# Side-chain requirements of a minibinder against a ferric uptake regulator

The target was a ferric uptake regulation protein from Chloroflexota, a member of a family of metal-responsive bacterial transcription factors.

Target sequence: MSNHDSPGVIALRRAGYRLTSPRLVILDALENCGGHTTAAELLQAVTTRDPSIGRASVFRTLDLMVKLGIIWTTVQGGSTIHYMLMPQGHHHHIICTGCGLRVEFEDCVLGTLVKSLEERFGFQIEGHLLELYGHCPQCRHKTPPSEGETLP

The site comprised a helical surface, including target Ala39, Leu43 and much of the stretch from Arg55 to Lys67, and the adjoining strands running from Thr73 to Tyr83. The binder was a helical protein of 89 residues.

Starting design: MKKSEFEEVMLQAFKKDLKEQLREFGEEKNDEIVKKLLAFLDNENNEFEDVFFGLRHYQRRSRDPELRELLKSMREIMIRMLDFLDENQ

Predicted structure:
Amino acid sequence: MSNHDSPGVIALRRAGYRLTSPRLVILDALENCGGHTTAAELLQAVTTRDPSIGRASVFRTLDLMVKLGIIWTTVQGGSTIHYMLMPQGHHHHIICTGCGLRVEFEDCVLGTLVKSLEERFGFQIEGHLLELYGHCPQCRHKTPPSEGETLP
Amino acid sequence: MKKSEFEEVMLQAFKKDLKEQLREFGEEKNDEIVKKLLAFLDNENNEFEDVFFGLRHYQRRSRDPELRELLKSMREIMIRMLDFLDENQ
């Protein structure tokens, strides 16, 4: 029940993938790790939920989720891979650096750009991540820089 | 042979072979991603999953098509190793 409405489930469905039992278990495990975990911790959590799910199935699923932009990876400590669950498949955010307001926006503008780039370069573009930073209407009017002042 | 011992042997053989191939790349092309990947693979704390997803991580950052293809192929080999391990529990 809870997996039907999770962001990862929605993103997989939007990308046209079936919601197989292993995929749902893996998504649940990832989301219950707070959306940020190591590969070892995730595998352990999946095994605890369903010991019949093999590691190859987990690896294929995670590799697909990275390809679809649902998950981001980073290397920490020189050797440990961390996963971060992105809040939905393709993510377009504007973040206010003054107050932290987060605005998501529709993909249609980037869709036109993506098509243009595919035509120009012959790529099949399979995903993207876009984050923009600035000041929301409220923050941009509260503290305009004065001439001659330097801010940190 | 115990599953954990066999897996460790397979992983170490895989890492040894991959490092040899990467050193040849590095000598020929002086690639910064290759240098980082070699340092990553030299870490004894790597588990099987760290190696697999480390290869994915560095593949995404490489602009060298030969390196990208090598890392893709090595990840596919690791998946087959896991399929074998899963089948022979």

All structures and binding outcomes described here were computational predictions, not measurements. Each mutant was built on, and compared with, the best design so far, termed the reference. Swaps always refer to binder residues.

## The third helix and the loop before it

Predicted affinity following Glu49→Leu + Arg61→Glu turned out far higher, and this mutant became the reference. Glu49 had formed a salt bridge with target Arg55 while lying against largely nonpolar side chains. In a shifted pose, Leu49 kept target Ala39 and Phe59 and reached Leu62 and Tyr83, hydrogen-bonding to the latter through its backbone. Position 61 lost a marginal contact, and binder Met1 settled against the target. Leucine plausibly suited this hydrophobic patch better than a carboxylate, although the two swaps were not separated.

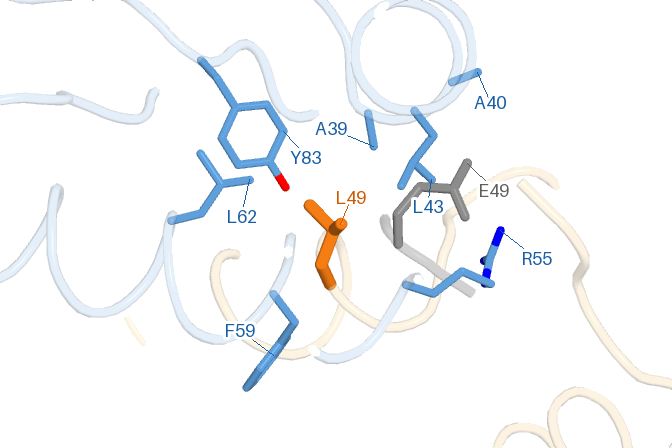
Glu49→Leu beside target Ala39, Arg55, Phe59, Leu62 and Tyr83, with the old side chain gray, the new one orange and target residues blue. Only one of the repeated predictions is pictured each time, with dashes for its possible hydrogen bonds; some don't hold up in repeat predictions, and the text doesn't count them.

Glu47→Ala was predicted to weaken binding greatly. The glutamate, in the loop before the third helix, had rested on target Ala39 and Leu43 and paired with Arg55. Alanine made no lasting contact, and binder Met1 also lost contacts. Both reach and charge may have mattered.

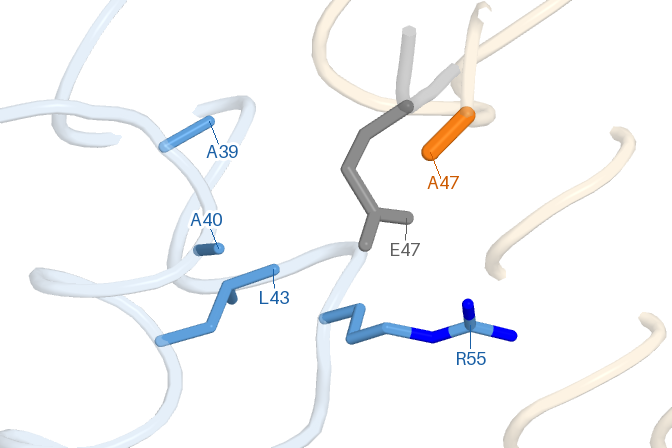
Glu47→Ala near target Ala39, Ala40, Leu43 and Arg55.

Glu47→Ile + Phe53→Gln was examined next: modelled binding worsened. Ile47 touched only target Ala39 and could form no salt bridge. Phe53 had lain among target Leu62, Asp63, Val66, Thr73 and Tyr83, of which the smaller, polar glutamine retained only Tyr83. Either loss could have contributed.

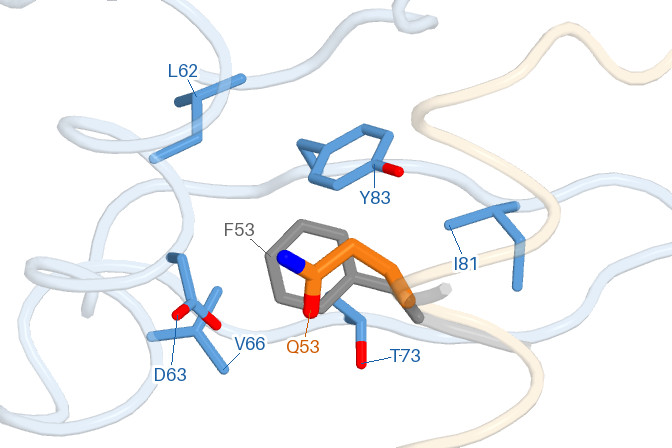
Phe53→Gln among target Leu62, Asp63, Val66, Thr73 and Tyr83.

Phe53→Met alone was an affinity-reducing change in the modelled complex. Methionine kept target Leu62, Asp63 and Tyr83 but lost Val66 and Thr73, and a new salt bridge from binder Arg75 to target Asp63 did not compensate. A flexible hydrophobic chain apparently filled this space less well than a broad ring.

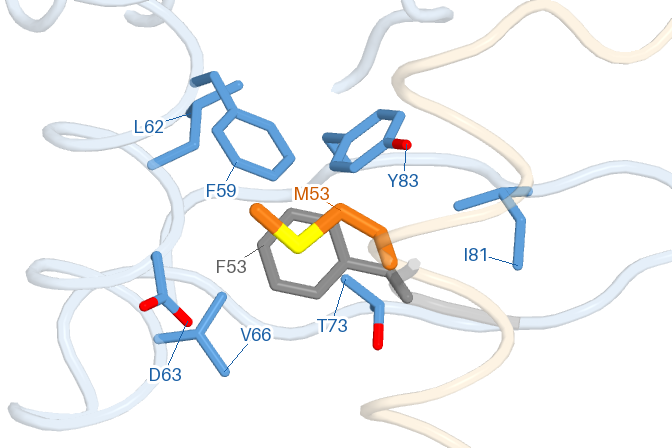
Phe53→Met among target Leu62, Asp63, Val66, Thr73 and Tyr83.

## The amino terminus and the flanks of the interface

The mutant Glu7→Trp + Arg56→Trp was predicted to bind more loosely than the reference. Trp7, in the first helix, gave up the salt bridge to target Arg55 and found no steady partner, while Trp56 merely preserved the contact with target Val66. Binder Met1 again lost contacts, so the added bulk brought no evident return.

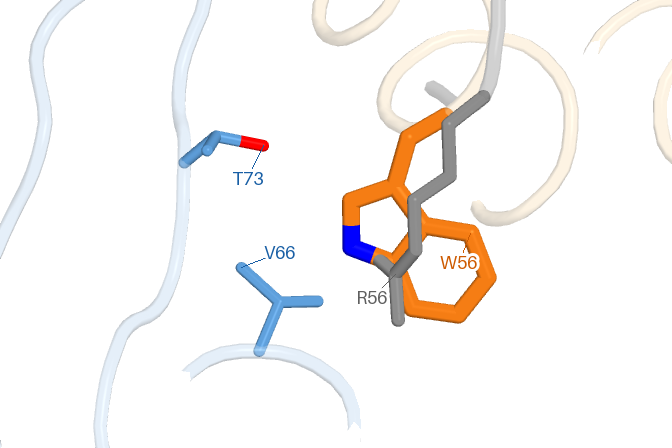
Arg56→Trp near target Val66 and Thr73.

Computed affinity after Met10→Ile was essentially unchanged, and the swap was not retained. Neither side chain at this first-helix position engaged the target consistently, which probably explained the tolerance.

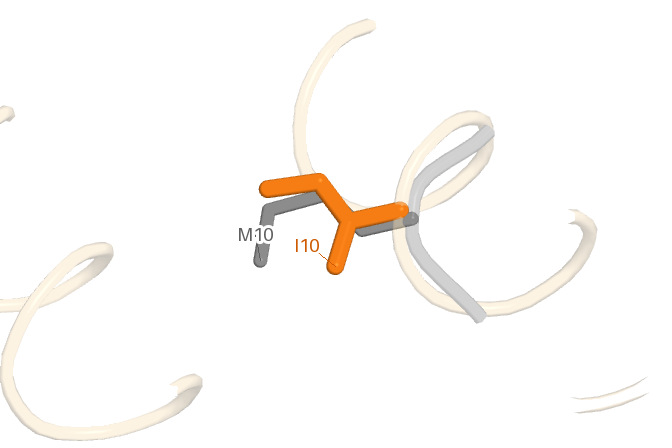
Met10→Ile, with no target residue near enough to be drawn.

Met1→Ile + Asn43→Glu weakened predicted binding sharply. Met1 had touched target Leu43, Val46, Gly54 and Arg55 and hydrogen-bonded to Thr47 through its backbone; isoleucine held none of these. The loop residue Asn43 had hydrogen-bonded to target Ser79, whereas glutamate, whose side chain lacks a donor, only leaned against it. The pose also shifted, leaving the individual contributions uncertain.

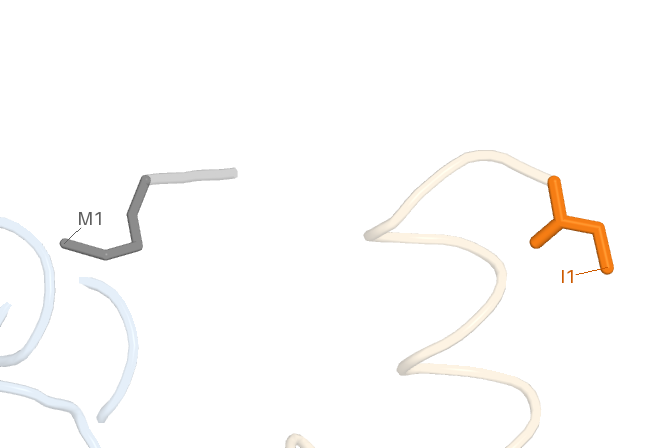
Met1→Ile, with the old binder laid onto the new pose and no target residue near enough to be drawn.

Next came Glu7→Gln + His57→Gln, with which modelled binding deteriorated greatly. Neutral Gln7 only grazed target Arg55, while Gln57 rested on target Val75 as histidine had. The binder moved, losing Met1 contacts and pairing its Arg60 with target Glu131. Both mutants lacking Glu7 had thus fared poorly, suggesting a role for its charge, though each carried a second swap.

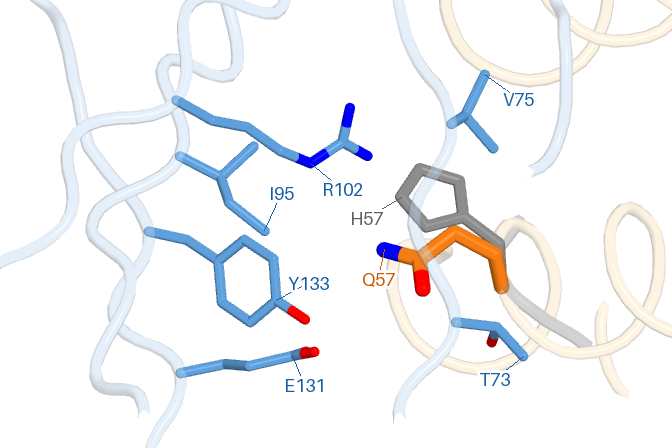
His57→Gln near target Thr73, Val75 and Glu131, with the old binder laid onto the new pose.

## The target's strands and the Phe59 patch

Phe40→Ile + Tyr58→Phe enhanced computed affinity and became the reference. Ile40, in the second helix, preserved the contacts with target Ser79 and Ile81. Phe58 packed against target Val75, which tyrosine had only brushed, perhaps because removing the hydroxyl suited a nonpolar neighbour. Binder Arg56 and Arg75 also gained salt bridges to target Asp63. Neither swap could be credited alone.

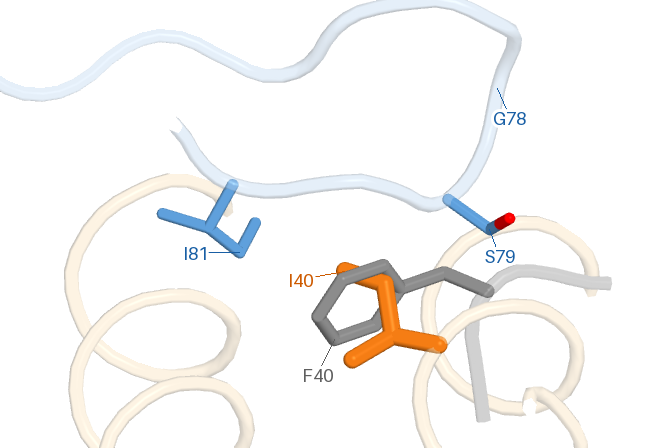
Phe40→Ile beside target Gly78, Ser79 and Ile81.

Phe52→Ile + Ile79→Val gave a binder expected to be looser than this reference. Both smaller side chains still touched target Phe59, but position 52 lost target Asp63 and position 79, in the fourth helix, lost target Arg60. Binder Phe48 also left Phe59, suggesting that packing around this ring had thinned.

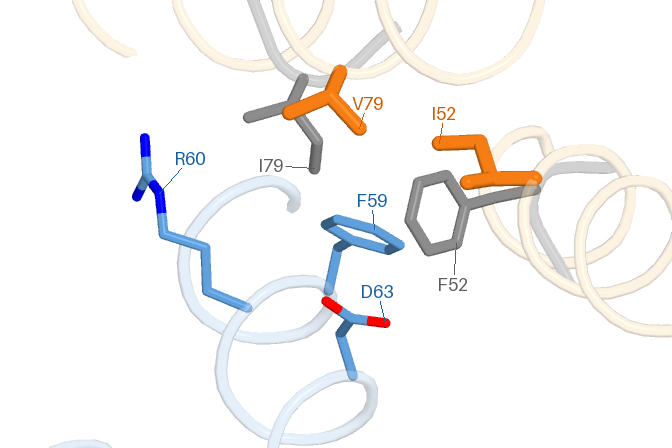
Phe52→Ile + Ile79→Val around target Phe59, Arg60 and Asp63.

Predicted affinity following Ala39→Val proved lower. The binder's alanine had scarcely reached target Gly78 and Ser79, and valine packed against the serine. However, binder Phe52 and Arg56 both lost target Asp63, so the extra bulk may have displaced more useful contacts.

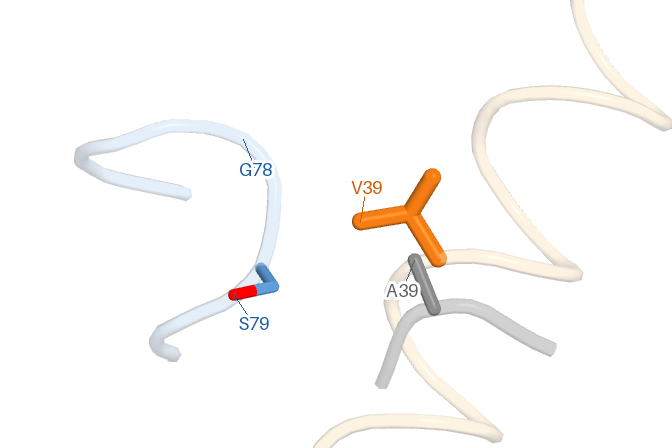
Ala39→Val beside target Gly78 and Ser79.

Asn46→Tyr was computed to weaken binding severely. This loop asparagine had hydrogen-bonded to the backbone of target Ser79. Tyrosine lay against target Ile81 instead, and binder Asn43 also lost its hydrogen bond to Ser79. Nonpolar contact seemed a poor substitute for these two polar links.

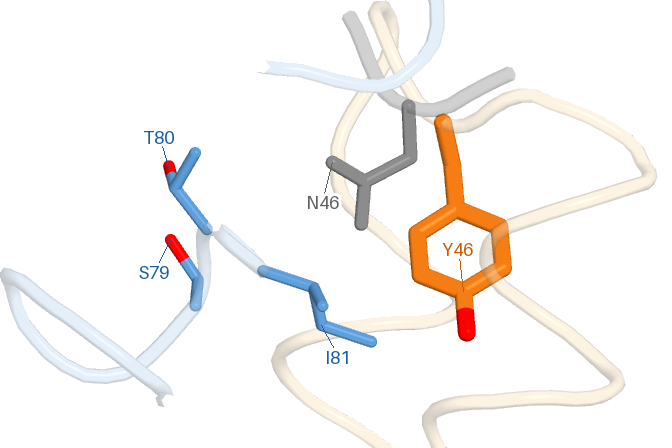
Asn46→Tyr beside target Ser79, Thr80 and Ile81.

Ile79→Leu was then considered: predicted binding improved, and the mutant became the reference. Both isomers contacted target Phe59 and Arg60, so the contacts did not explain the gain. Leucine may have fitted more closely or, lacking a β-branch, better supported the helix.

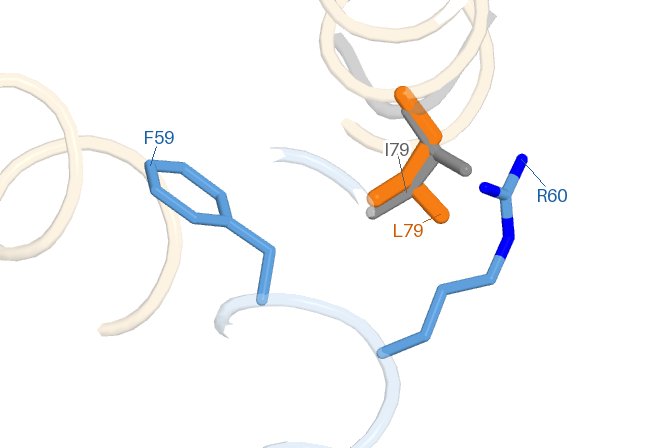
Ile79→Leu against target Phe59 and Arg60.

In the modelled complex, Asn46→Arg reduced affinity greatly. Arginine retained the bond to the backbone of target Ser79 and added further contacts with that residue, yet binder Asn43 lost its hydrogen bond, as it had with tyrosine. The shared loss suggested that large side chains at position 46 disturbed the loop.

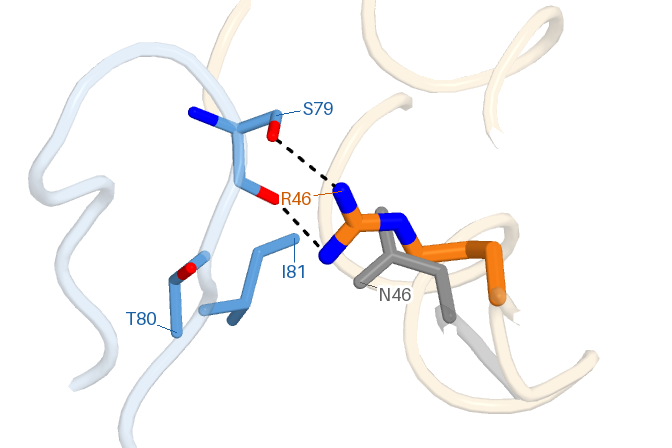
Asn46→Arg beside target Ser79, Thr80 and Ile81.

The mutant Ala39→Gln + Glu47→Asp was predicted to be far looser than the reference. Gln39 remained as marginal to target Gly78 and Ser79 as alanine had been. Asp47 formed a salt bridge with target Arg55 but surrendered the glutamate's packing on target Ala39, Ala40 and Leu43. Charge alone seemed insufficient at position 47, although Gln39 may have contributed.

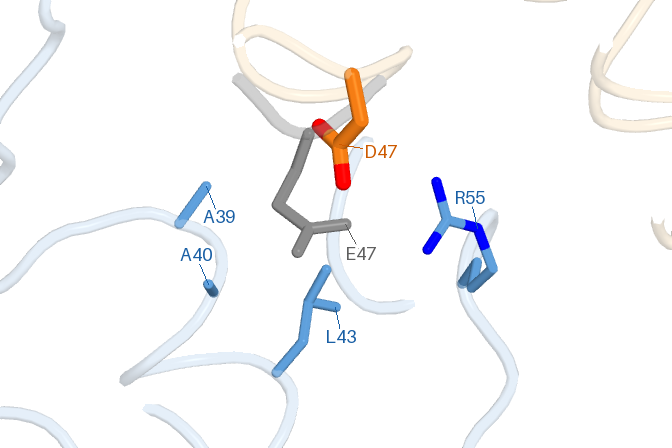
Glu47→Asp near target Ala39, Ala40, Leu43 and Arg55.

Computed affinity after Leu49→Val was lower. Leucine had spanned target Ala39, Leu43, Phe59, Leu62 and Tyr83, whereas valine reached only Phe59, and both salt bridges to target Asp63 disappeared. The position appeared to need length as well as hydrophobicity.

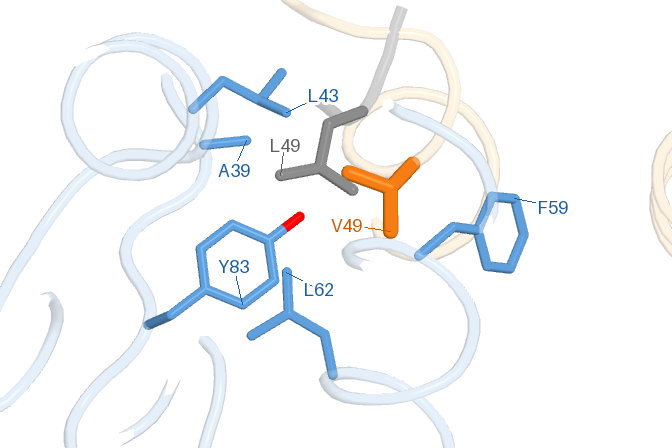
Leu49→Val among target Ala39, Leu43, Phe59, Leu62 and Tyr83.

## What the target favoured

The best design carried Phe40→Ile + Glu49→Leu + Tyr58→Phe + Arg61→Glu + Ile79→Leu. It was predicted to bind far better than the starting design, with a confidently modelled interface.

Final design: MKKSEFEEVMLQAFKKDLKEQLREFGEEKNDEIVKKLLAILDNENNEFLDVFFGLRHFQRESRDPELRELLKSMREIMLRMLDFLDENQ

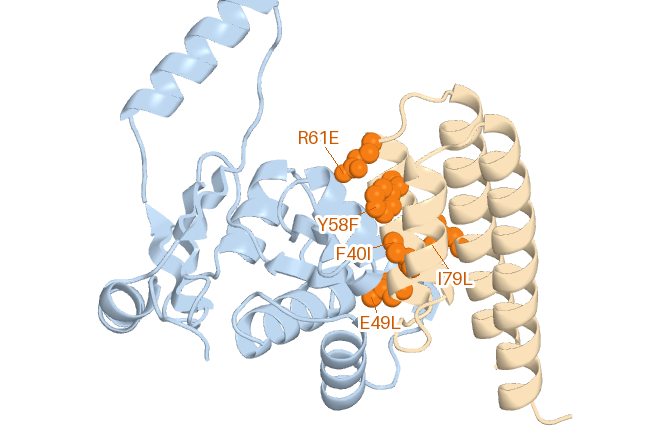
The final complex, with the target pale blue, the binder pale orange and side chains differing from the start shown as orange spheres.

The predictions favoured a well-filled hydrophobic centre: leucine at binder position 49 between target Phe59, Leu62 and Tyr83, an aromatic ring at 53 reaching target Val66 and Thr73, and leucine at 79 against target Phe59 and Arg60. Binder Phe48, Phe52 and Leu82 completed the packing around Phe59. Ile40 and Phe58 supplied nonpolar contacts at the edge, although they were supported only as a pair.

Around this centre, the predictions favoured glutamate at binder position 47, long enough to rest on target Ala39 and Leu43, and compact hydrogen-bonding asparagines at 46 and probably 43, facing target Ser79. Complementary charges lined the rim, with binder Glu7 and Asp86 meeting target Arg55, binder Asp83 meeting target Arg60, and binder Arg56 and Arg75 meeting target Asp63, though none was tested alone. The changes to avoid, on this computed evidence, were shortening the side chains at binder positions 47 and 49, removing the ring at 53, and adding bulk at 39 or 46.